Client: How does a binder grip a surface where greasy side chains lie among lysines, arginines and acids, when covering the grease risks cutting those charges off from water? That is the problem at this site on holo-[acyl-carrier-protein] synthase from Candidatus Cloacimonadota.

The target sequence is: MIYGIGTDIVKVARLQKSMEQNARVAEKLFTEAEIQYCESRAAKYQSYAARFAAKEAVMKALGTGWDERVHWQNIEIIKPEDSAPYVVLHNDTKAFAHEQAIGKIHLSISHEKDYATAFVVIEKTNS

The starting minibinder, 88 residues long, is: MELSREEFVRLFREDLEEFRRRHGGDLDEEDREILEELEAFLREVEEDESPLFNRVKAFVREYYELREEMSAEELIRYFALSVDRLYQ

A model of the two together, with the target as the first chain:
Amino acid sequence: MIYGIGTDIVKVARLQKSMEQNARVAEKLFTEAEIQYCESRAAKYQSYAARFAAKEAVMKALGTGWDERVHWQNIEIIKPEDSAPYVVLHNDTKAFAHEQAIGKIHLSISHEKDYATAFVVIEKTNS
Amino acid sequence: MELSREEFVRLFREDLEEFRRRHGGDLDEEDREILEELEAFLREVEEDESPLFNRVKAFVREYYELREEMSAEELIRYFALSVDRLYQ
């Protein structure tokens, strides 16, 4: 059974401009591991935008609106070399998900030069 | 400091006006879209006789905290990234 769905589309240039004007923006939006990964990529702002879109899609799928329990740093996008990216929840966000009986989180990301988009489907824990 | 609707509206409007002033009215399309999106949000917060301000209290707290660290331009661009979530 589906708990929620979320989608987001991000203008790469809008994210890039915000990040370039204040280095602290990256630290607020992304984990150290995400920053290291994105900085290793030739088109790094596309990689950042993909992760931002994914986090936004997760937040929408959780259905909480703007909620203190759901933070940027607690939604981590992991990209293994040989498989699709996936979501890991941490700390207060993980606890919230457990409390709500949230199960598997499915993530799909697509991006081009100008845009990144993400789709998220969250399952309920099986009864 | 208190998280009153009137104080939030005042501070947010100040920052929007500063963002506009720094661009001298010669806004590119992206900056115009940012202002339109956030000005629409502010108008809804002002006019809401019901729950929008209460639903965005966590955003208001984050806005107030970040205002200590960011210029008006930085703050406006940061929150423009997530403007559609403000209406959830």

Consultant: We can take it one mutant at a time, comparing each with the parent sequence, meaning the best design so far. All structures and binding effects here are computed predictions rather than measurements.

Client: In binder helix 4, F79 rests against target W66. Is the predicted effect of F79->M on affinity positive, negative, or null?

Consultant: Null, so the parent sequence stays. Methionine makes no lasting contact with the target, which suggests that this ring's contact is dispensable.

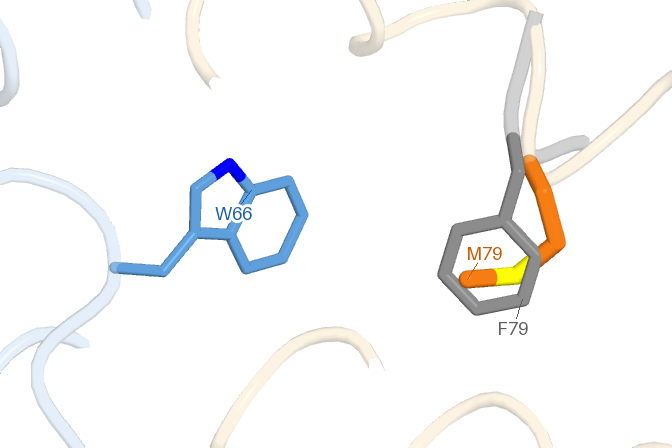
F79->M beside target W66, with the old side chain gray, the new one orange and the target's residues blue. Throughout, dashed lines are the polar contacts of just the one model drawn; some don't hold up in repeat predictions, and the text doesn't count them.

Client: E37 in binder helix 2 forms a salt bridge with target R14, and L81 in helix 4 nestles among target R14, L15 and F52. Does E37->H + L81->F reduce predicted affinity?

Consultant: Yes, greatly. Histidine loses the bridge, while phenylalanine keeps leucine's neighbours and adds target S18. Contacts with target K28 and W66 slip elsewhere. The ring may be too bulky to let the helix settle, though this mutant cannot separate the edits.

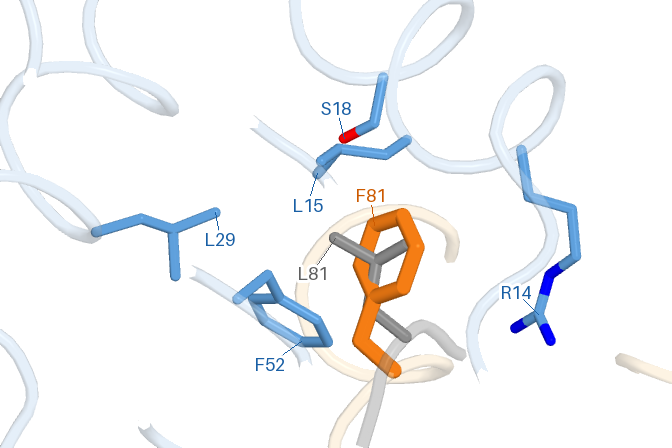
L81->F among target R14, L15, S18, L29 and F52.

Client: R61 in binder helix 3 pairs with target E68. R77 in helix 4 hydrogen-bonds to target Q21 and lies against the like-charged K17. True or false: R61->H + R77->E would cost some predicted binding.

Consultant: False; binding is retained in the model, and the parent sequence stays. Histidine lets go, while glutamate bridges to target R14 and K17. Other salt bridges rearrange, so gains and losses may cancel.

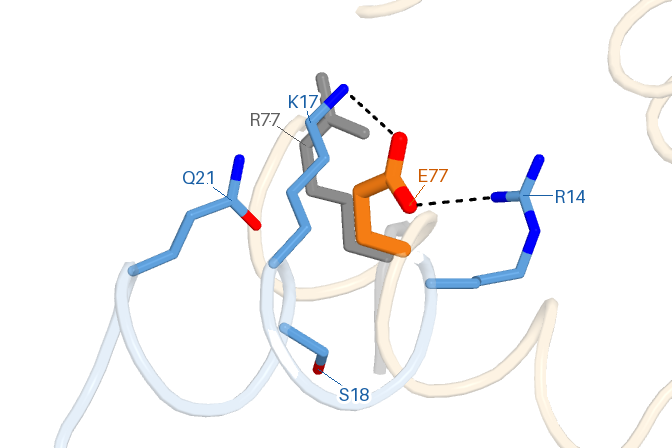
R77->E near target R14, K17, S18 and Q21.

Client: Binder loop residue L3 has no regular target partner, while E33 in helix 2 pairs with target K11 and R14. Is the expected effect of L3->I + E33->R positive, negative, or null?

Consultant: Null, and neither edit is kept. Neither new residue holds the target, but binder D28 and D31 pick up target K11 and R14. Neighbouring acids apparently cover for one another.

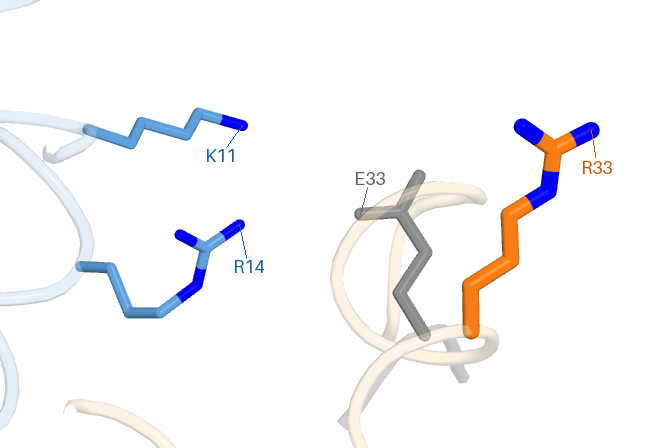
E33->R with target K11 and R14.

Client: Binder E69, in helix 3, bridges to target R24 and K28. Does E33->S + E69->D, which also removes that acid facing target K11 and R14, reduce predicted affinity?

Consultant: No, it leaves it about as is, and the parent sequence stands. Serine only grazes target R14, and the shorter aspartate loses its partners. Binder E62 takes over target K28, which may compensate.

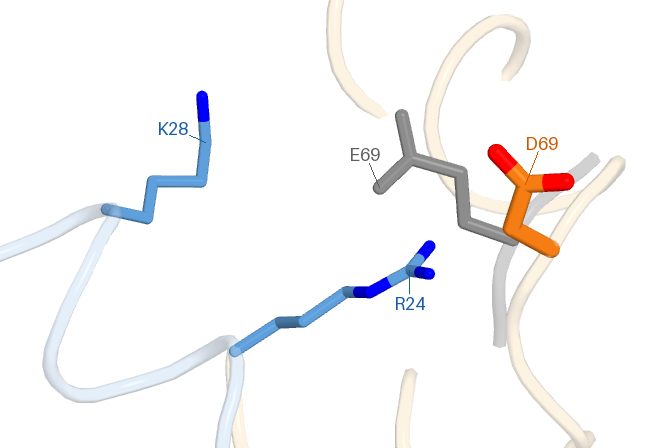
E69->D with target R24 and K28.

Client: F59 in binder helix 3 leans on target W66. True or false: F59->P would cost binding in the model.

Consultant: False; predicted binding is retained, though the edit is not adopted. Proline still meets target W66, and binder V56 and S82 make new contacts with it. Those might offset the strain that proline usually brings to a helix.

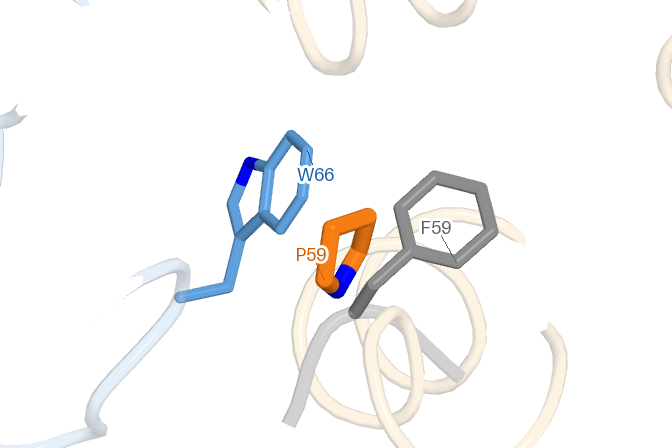
F59->P beside target W66.

Client: E74 in binder helix 4 touches and hydrogen-bonds to target N22. Is the computed effect of E74->H positive, negative, or null?

Consultant: Null, so nothing carries forward. Histidine lies against target Q21 and N22 and bonds to the Q21 backbone, while binder E73 loses hold of that glutamine. It looks like an even trade of polar contacts.

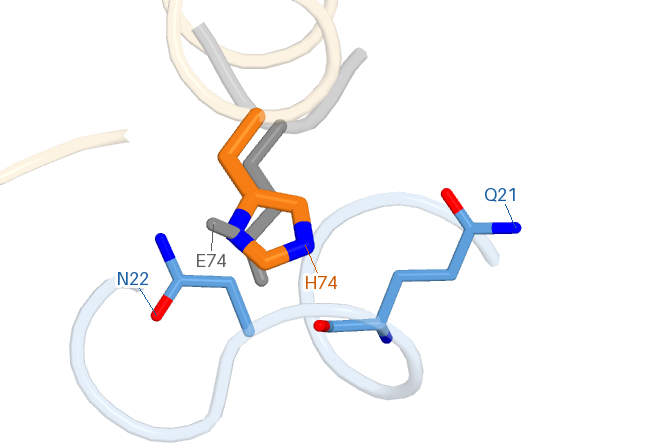
E74->H with target Q21 and N22.

Client: Back to binder L81, seated among target R14, L15 and F52. Does L81->A alone reduce predicted affinity?

Consultant: Yes, sharply. Alanine only brushes target S18, V25, L29, F52 and E56, and binder L66, E69 and M70 all lose target K28. Leucine probably fills a hydrophobic hollow that a methyl group cannot, steadying the wider interface.

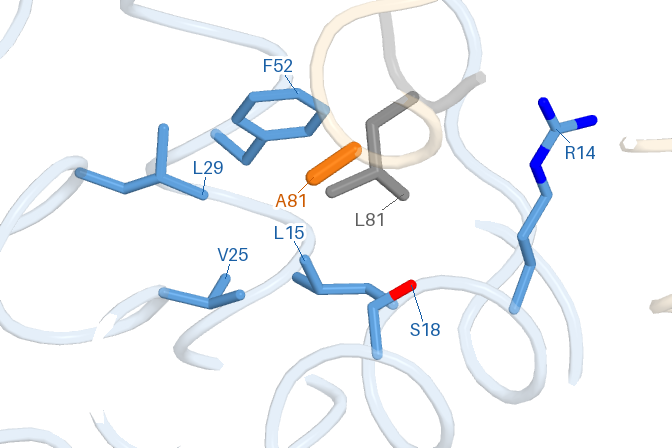
L81->A among target R14, L15, S18, V25, L29 and F52.

Client: R85 in binder helix 4 pairs with target E56 and stretches along M59, K60 and W66. True or false: R85->Q would cost predicted binding.

Consultant: False; it holds about level, and the parent sequence stays. Glutamine still touches target E56 and K60 and hydrogen-bonds to the E56 backbone. A neutral polar side chain seems to be enough here.

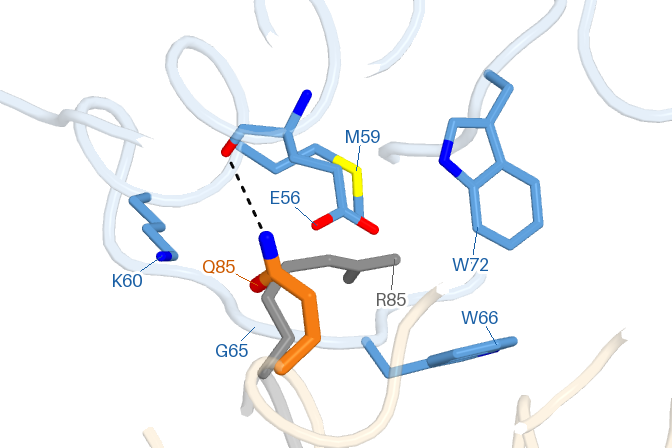
R85->Q near target E56, M59, K60 and W66.

Client: What about E37->Y, replacing a binder acid that pairs with target R14? Is its predicted effect positive, negative, or null?

Consultant: Null, and it is set aside. Tyrosine finds no stable partner, while binder I34 settles against target R14. The bridge seems expendable, which points to L81->F as the likelier cause of the earlier loss with E37->H.

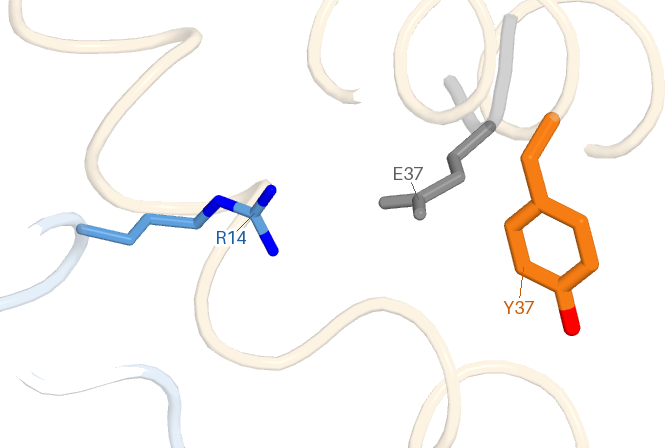
E37->Y with target R14.

Client: In the binder's loops, M70 lies against target K28 and Q88 just skims target K60. Does M70->L + Q88->I reduce expected affinity?

Consultant: Yes, it reduces it. Isoleucine gains contact with target K60 and G65, but leucine leaves K28 and scarcely reaches N22, and binder E74 loses its hydrogen bond there. Leucine may fit this loop position poorly, although either edit could be responsible.

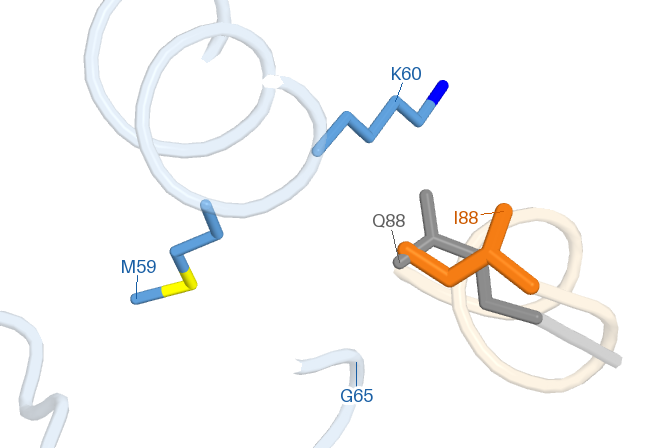
Q88->I near target M59, K60 and G65.

Client: Binder F59 touches target W66, and binder R85 bridges to target E56. True or false: F59->H + R85->E would cost predicted binding.

Consultant: True, some binding is lost in the model. Histidine stays against target W66, but glutamate, while touching K60, puts a negative charge beside E56. Since F59->P and R85->Q are tolerated, repulsion is the likelier explanation, though it is not isolated.

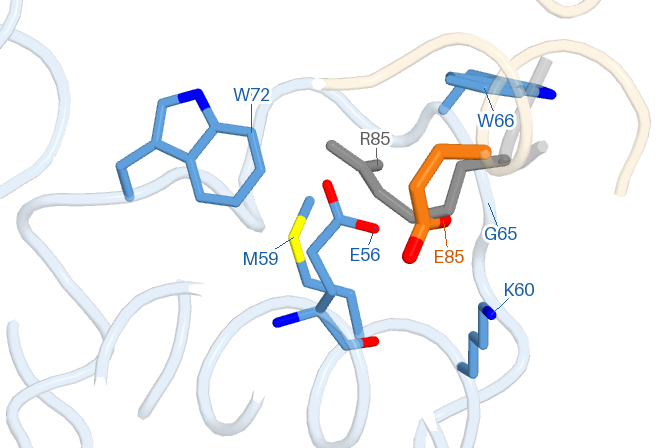
R85->E near target E56, M59, K60 and W66.

Client: E30 in binder helix 2 lies along target R14 in a salt bridge, and A80 in helix 4 grazes the same arginine. Is the predicted effect of E30->I + A80->L positive, negative, or null?

Consultant: Strongly negative. Isoleucine hardly reaches target R14, leucine makes no lasting target contact, and binder E33 and E37 lose salt bridges as D28 and D31 gain them. Losing the acid, adding bulk at position 80, or both may shift how the helices sit.

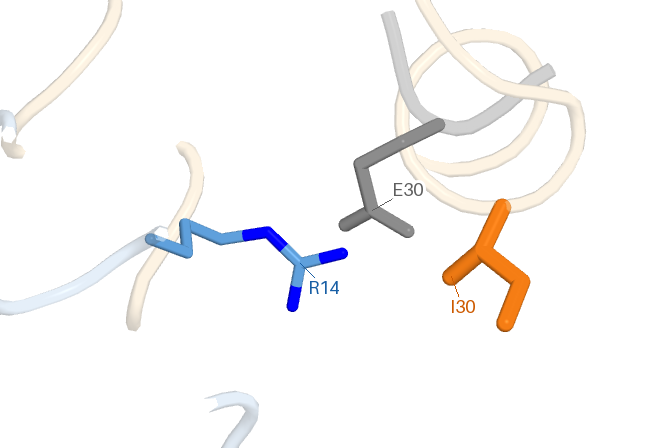
E30->I near target R14, with the old binder laid onto the new pose.

Client: Take binder M70 again, in the loop against target K28. Does M70->W reduce predicted affinity?

Consultant: No, it raises it, and this mutant becomes the parent sequence. Tryptophan spreads over target N22, V25 and K28, while binder E62 replaces E69 as the lysine's partner. The broad ring probably covers the valine and nearby side-chain carbons more fully than methionine or leucine can.

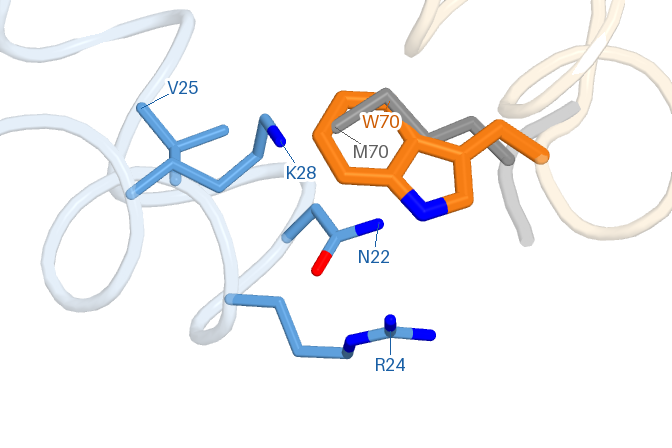
M70->W with target N22, R24, V25 and K28.

Client: In this parent sequence, binder R61 has no persistent target contact. True or false: R61->K would cost predicted binding.

Consultant: False; it is retained, and the edit is left out. Lysine has no regular partner either, so swapping one free positive side chain for another probably matters little.

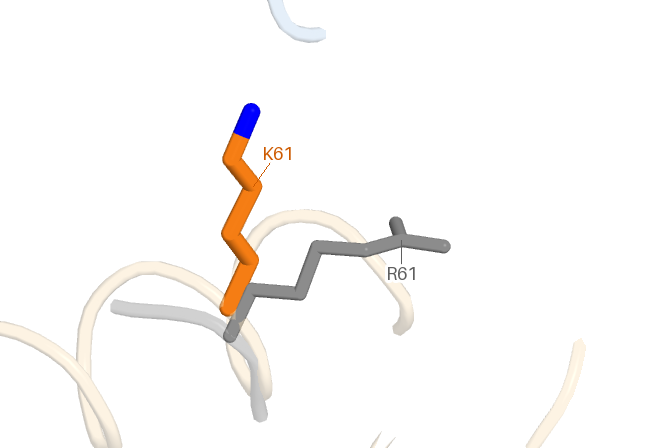
R61->K, with no target residue close enough to be drawn.

Client: E62 in binder helix 3 now pairs with target K28. Is the modelled effect of E62->F positive, negative, or null?

Consultant: Negative. Phenylalanine reaches target W66, but the salt bridge goes and binder S82 no longer rests on that tryptophan. The added ring apparently does not repay the lost charge pairing.

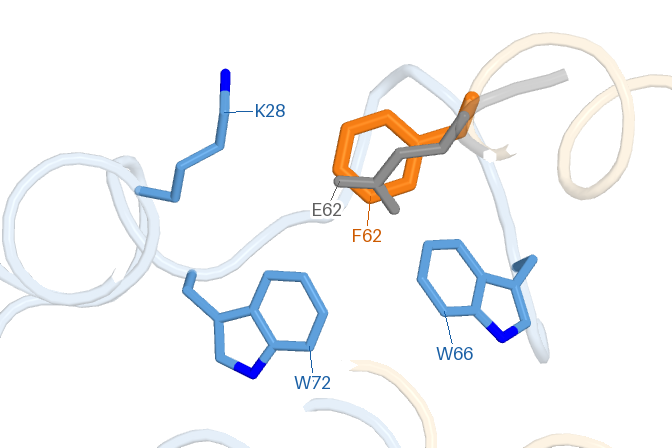
E62->F with target K28, W66 and W72.

Client: Binder R77 lies against target S18 and the positive K17. Does R77->Y reduce predicted affinity?

Consultant: No, it leaves it much the same, so arginine stays. Tyrosine lies along target K17, S18 and Q21 without the like charge. Together with the mutant carrying R77->E, this suggests that the repulsion costs little.

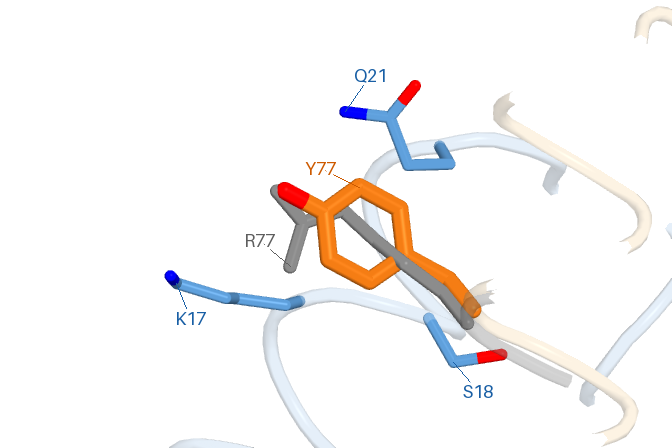
R77->Y with target K17, S18 and Q21.

Client: Binder E69 pairs with target R24, and binder L81 now touches target R14, L15, S18 and F52. True or false: E69->R + L81->V would cost predicted binding.

Consultant: True, a great deal. Arginine faces the like-charged target R24, valine keeps only L15 and F52, and binder W70 loses target V25. Both repulsion and an underfilled hollow are plausible, and their shares are unknown.

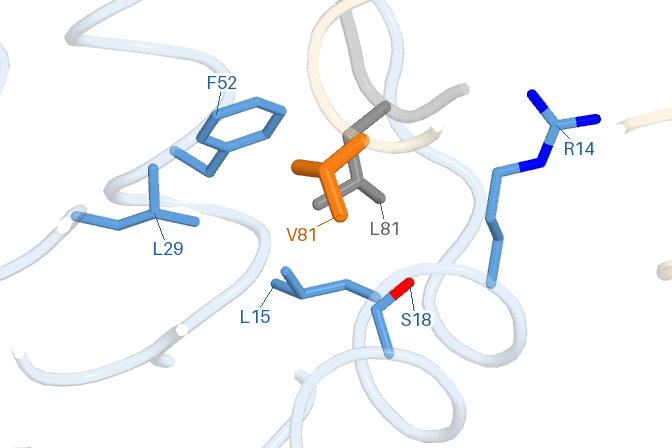
L81->V among target R14, L15, S18, L29 and F52.

Client: Binder loop residue L27 has no lasting target contact, while Y78 in helix 4 sits on target V25, K28 and L29. Is the predicted effect of L27->F + Y78->F positive, negative, or null?

Consultant: Positive, and both edits join the parent sequence. Binder F27 still has no target partner, while F78 keeps tyrosine's neighbours and adds target W72. Shedding the hydroxyl may suit this greasy patch, but an indirect contribution from F27 cannot be excluded.

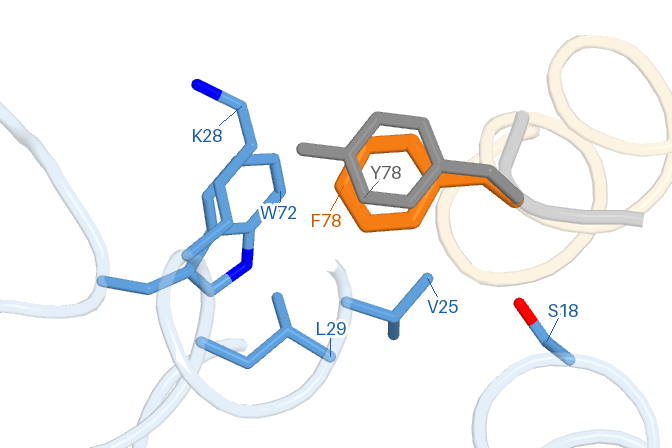
Y78->F among target S18, V25, K28, L29 and W72.

Client: Which design is best overall?

Consultant: The one carrying L27->F + M70->W + Y78->F. It is predicted to bind far better than the start, and its interface is modelled with confidence.

Its sequence is: MELSREEFVRLFREDLEEFRRRHGGDFDEEDREILEELEAFLREVEEDESPLFNRVKAFVREYYELREEWSAEELIRFFALSVDRLYQ

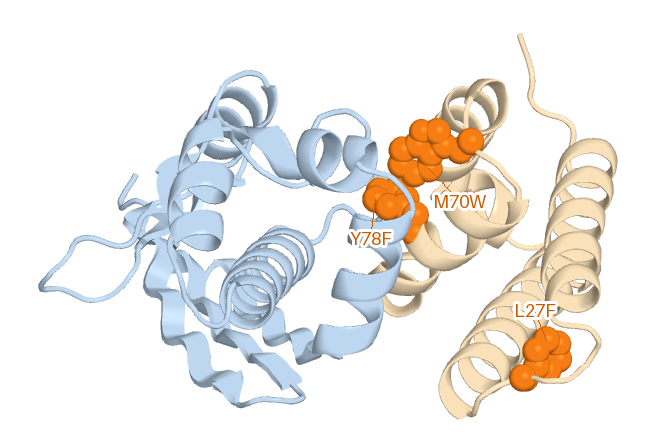
The whole final complex, with the target pale blue, the binder pale orange and the side chains that differ from the start as orange spheres.

Client: So what does this target want from a binder?

Consultant: The predictions favor a closely fitted hydrophobic centre on binder helix 4. Leucine at 81 suits the hollow by target L15 and F52, and every mutant that replaces it fares much worse, although only alanine is tried alone. Tryptophan at binder loop position 70 helps, probably by covering target V25. Phenylalanine at 78, facing target L29 and W72, is favored in combination with binder F27.

Around that centre, they favor an acid at binder 62 for target K28, and arginine or glutamine at 85 beside target E56. Binder positions 33, 37, 59, 61, 74, 77 and 79 each tolerate at least one substitution, so a salt bridge or aromatic contact is not necessarily important just because it is present.

They argue against resizing binder L81 or trading E62 for a ring. With less certainty, because the edits come in pairs, they also disfavor an acid at 85, a positive charge at 69, M70->L + Q88->I, and replacing the acid at 30 and the small residue at 80 with bulky hydrophobic side chains near target R14.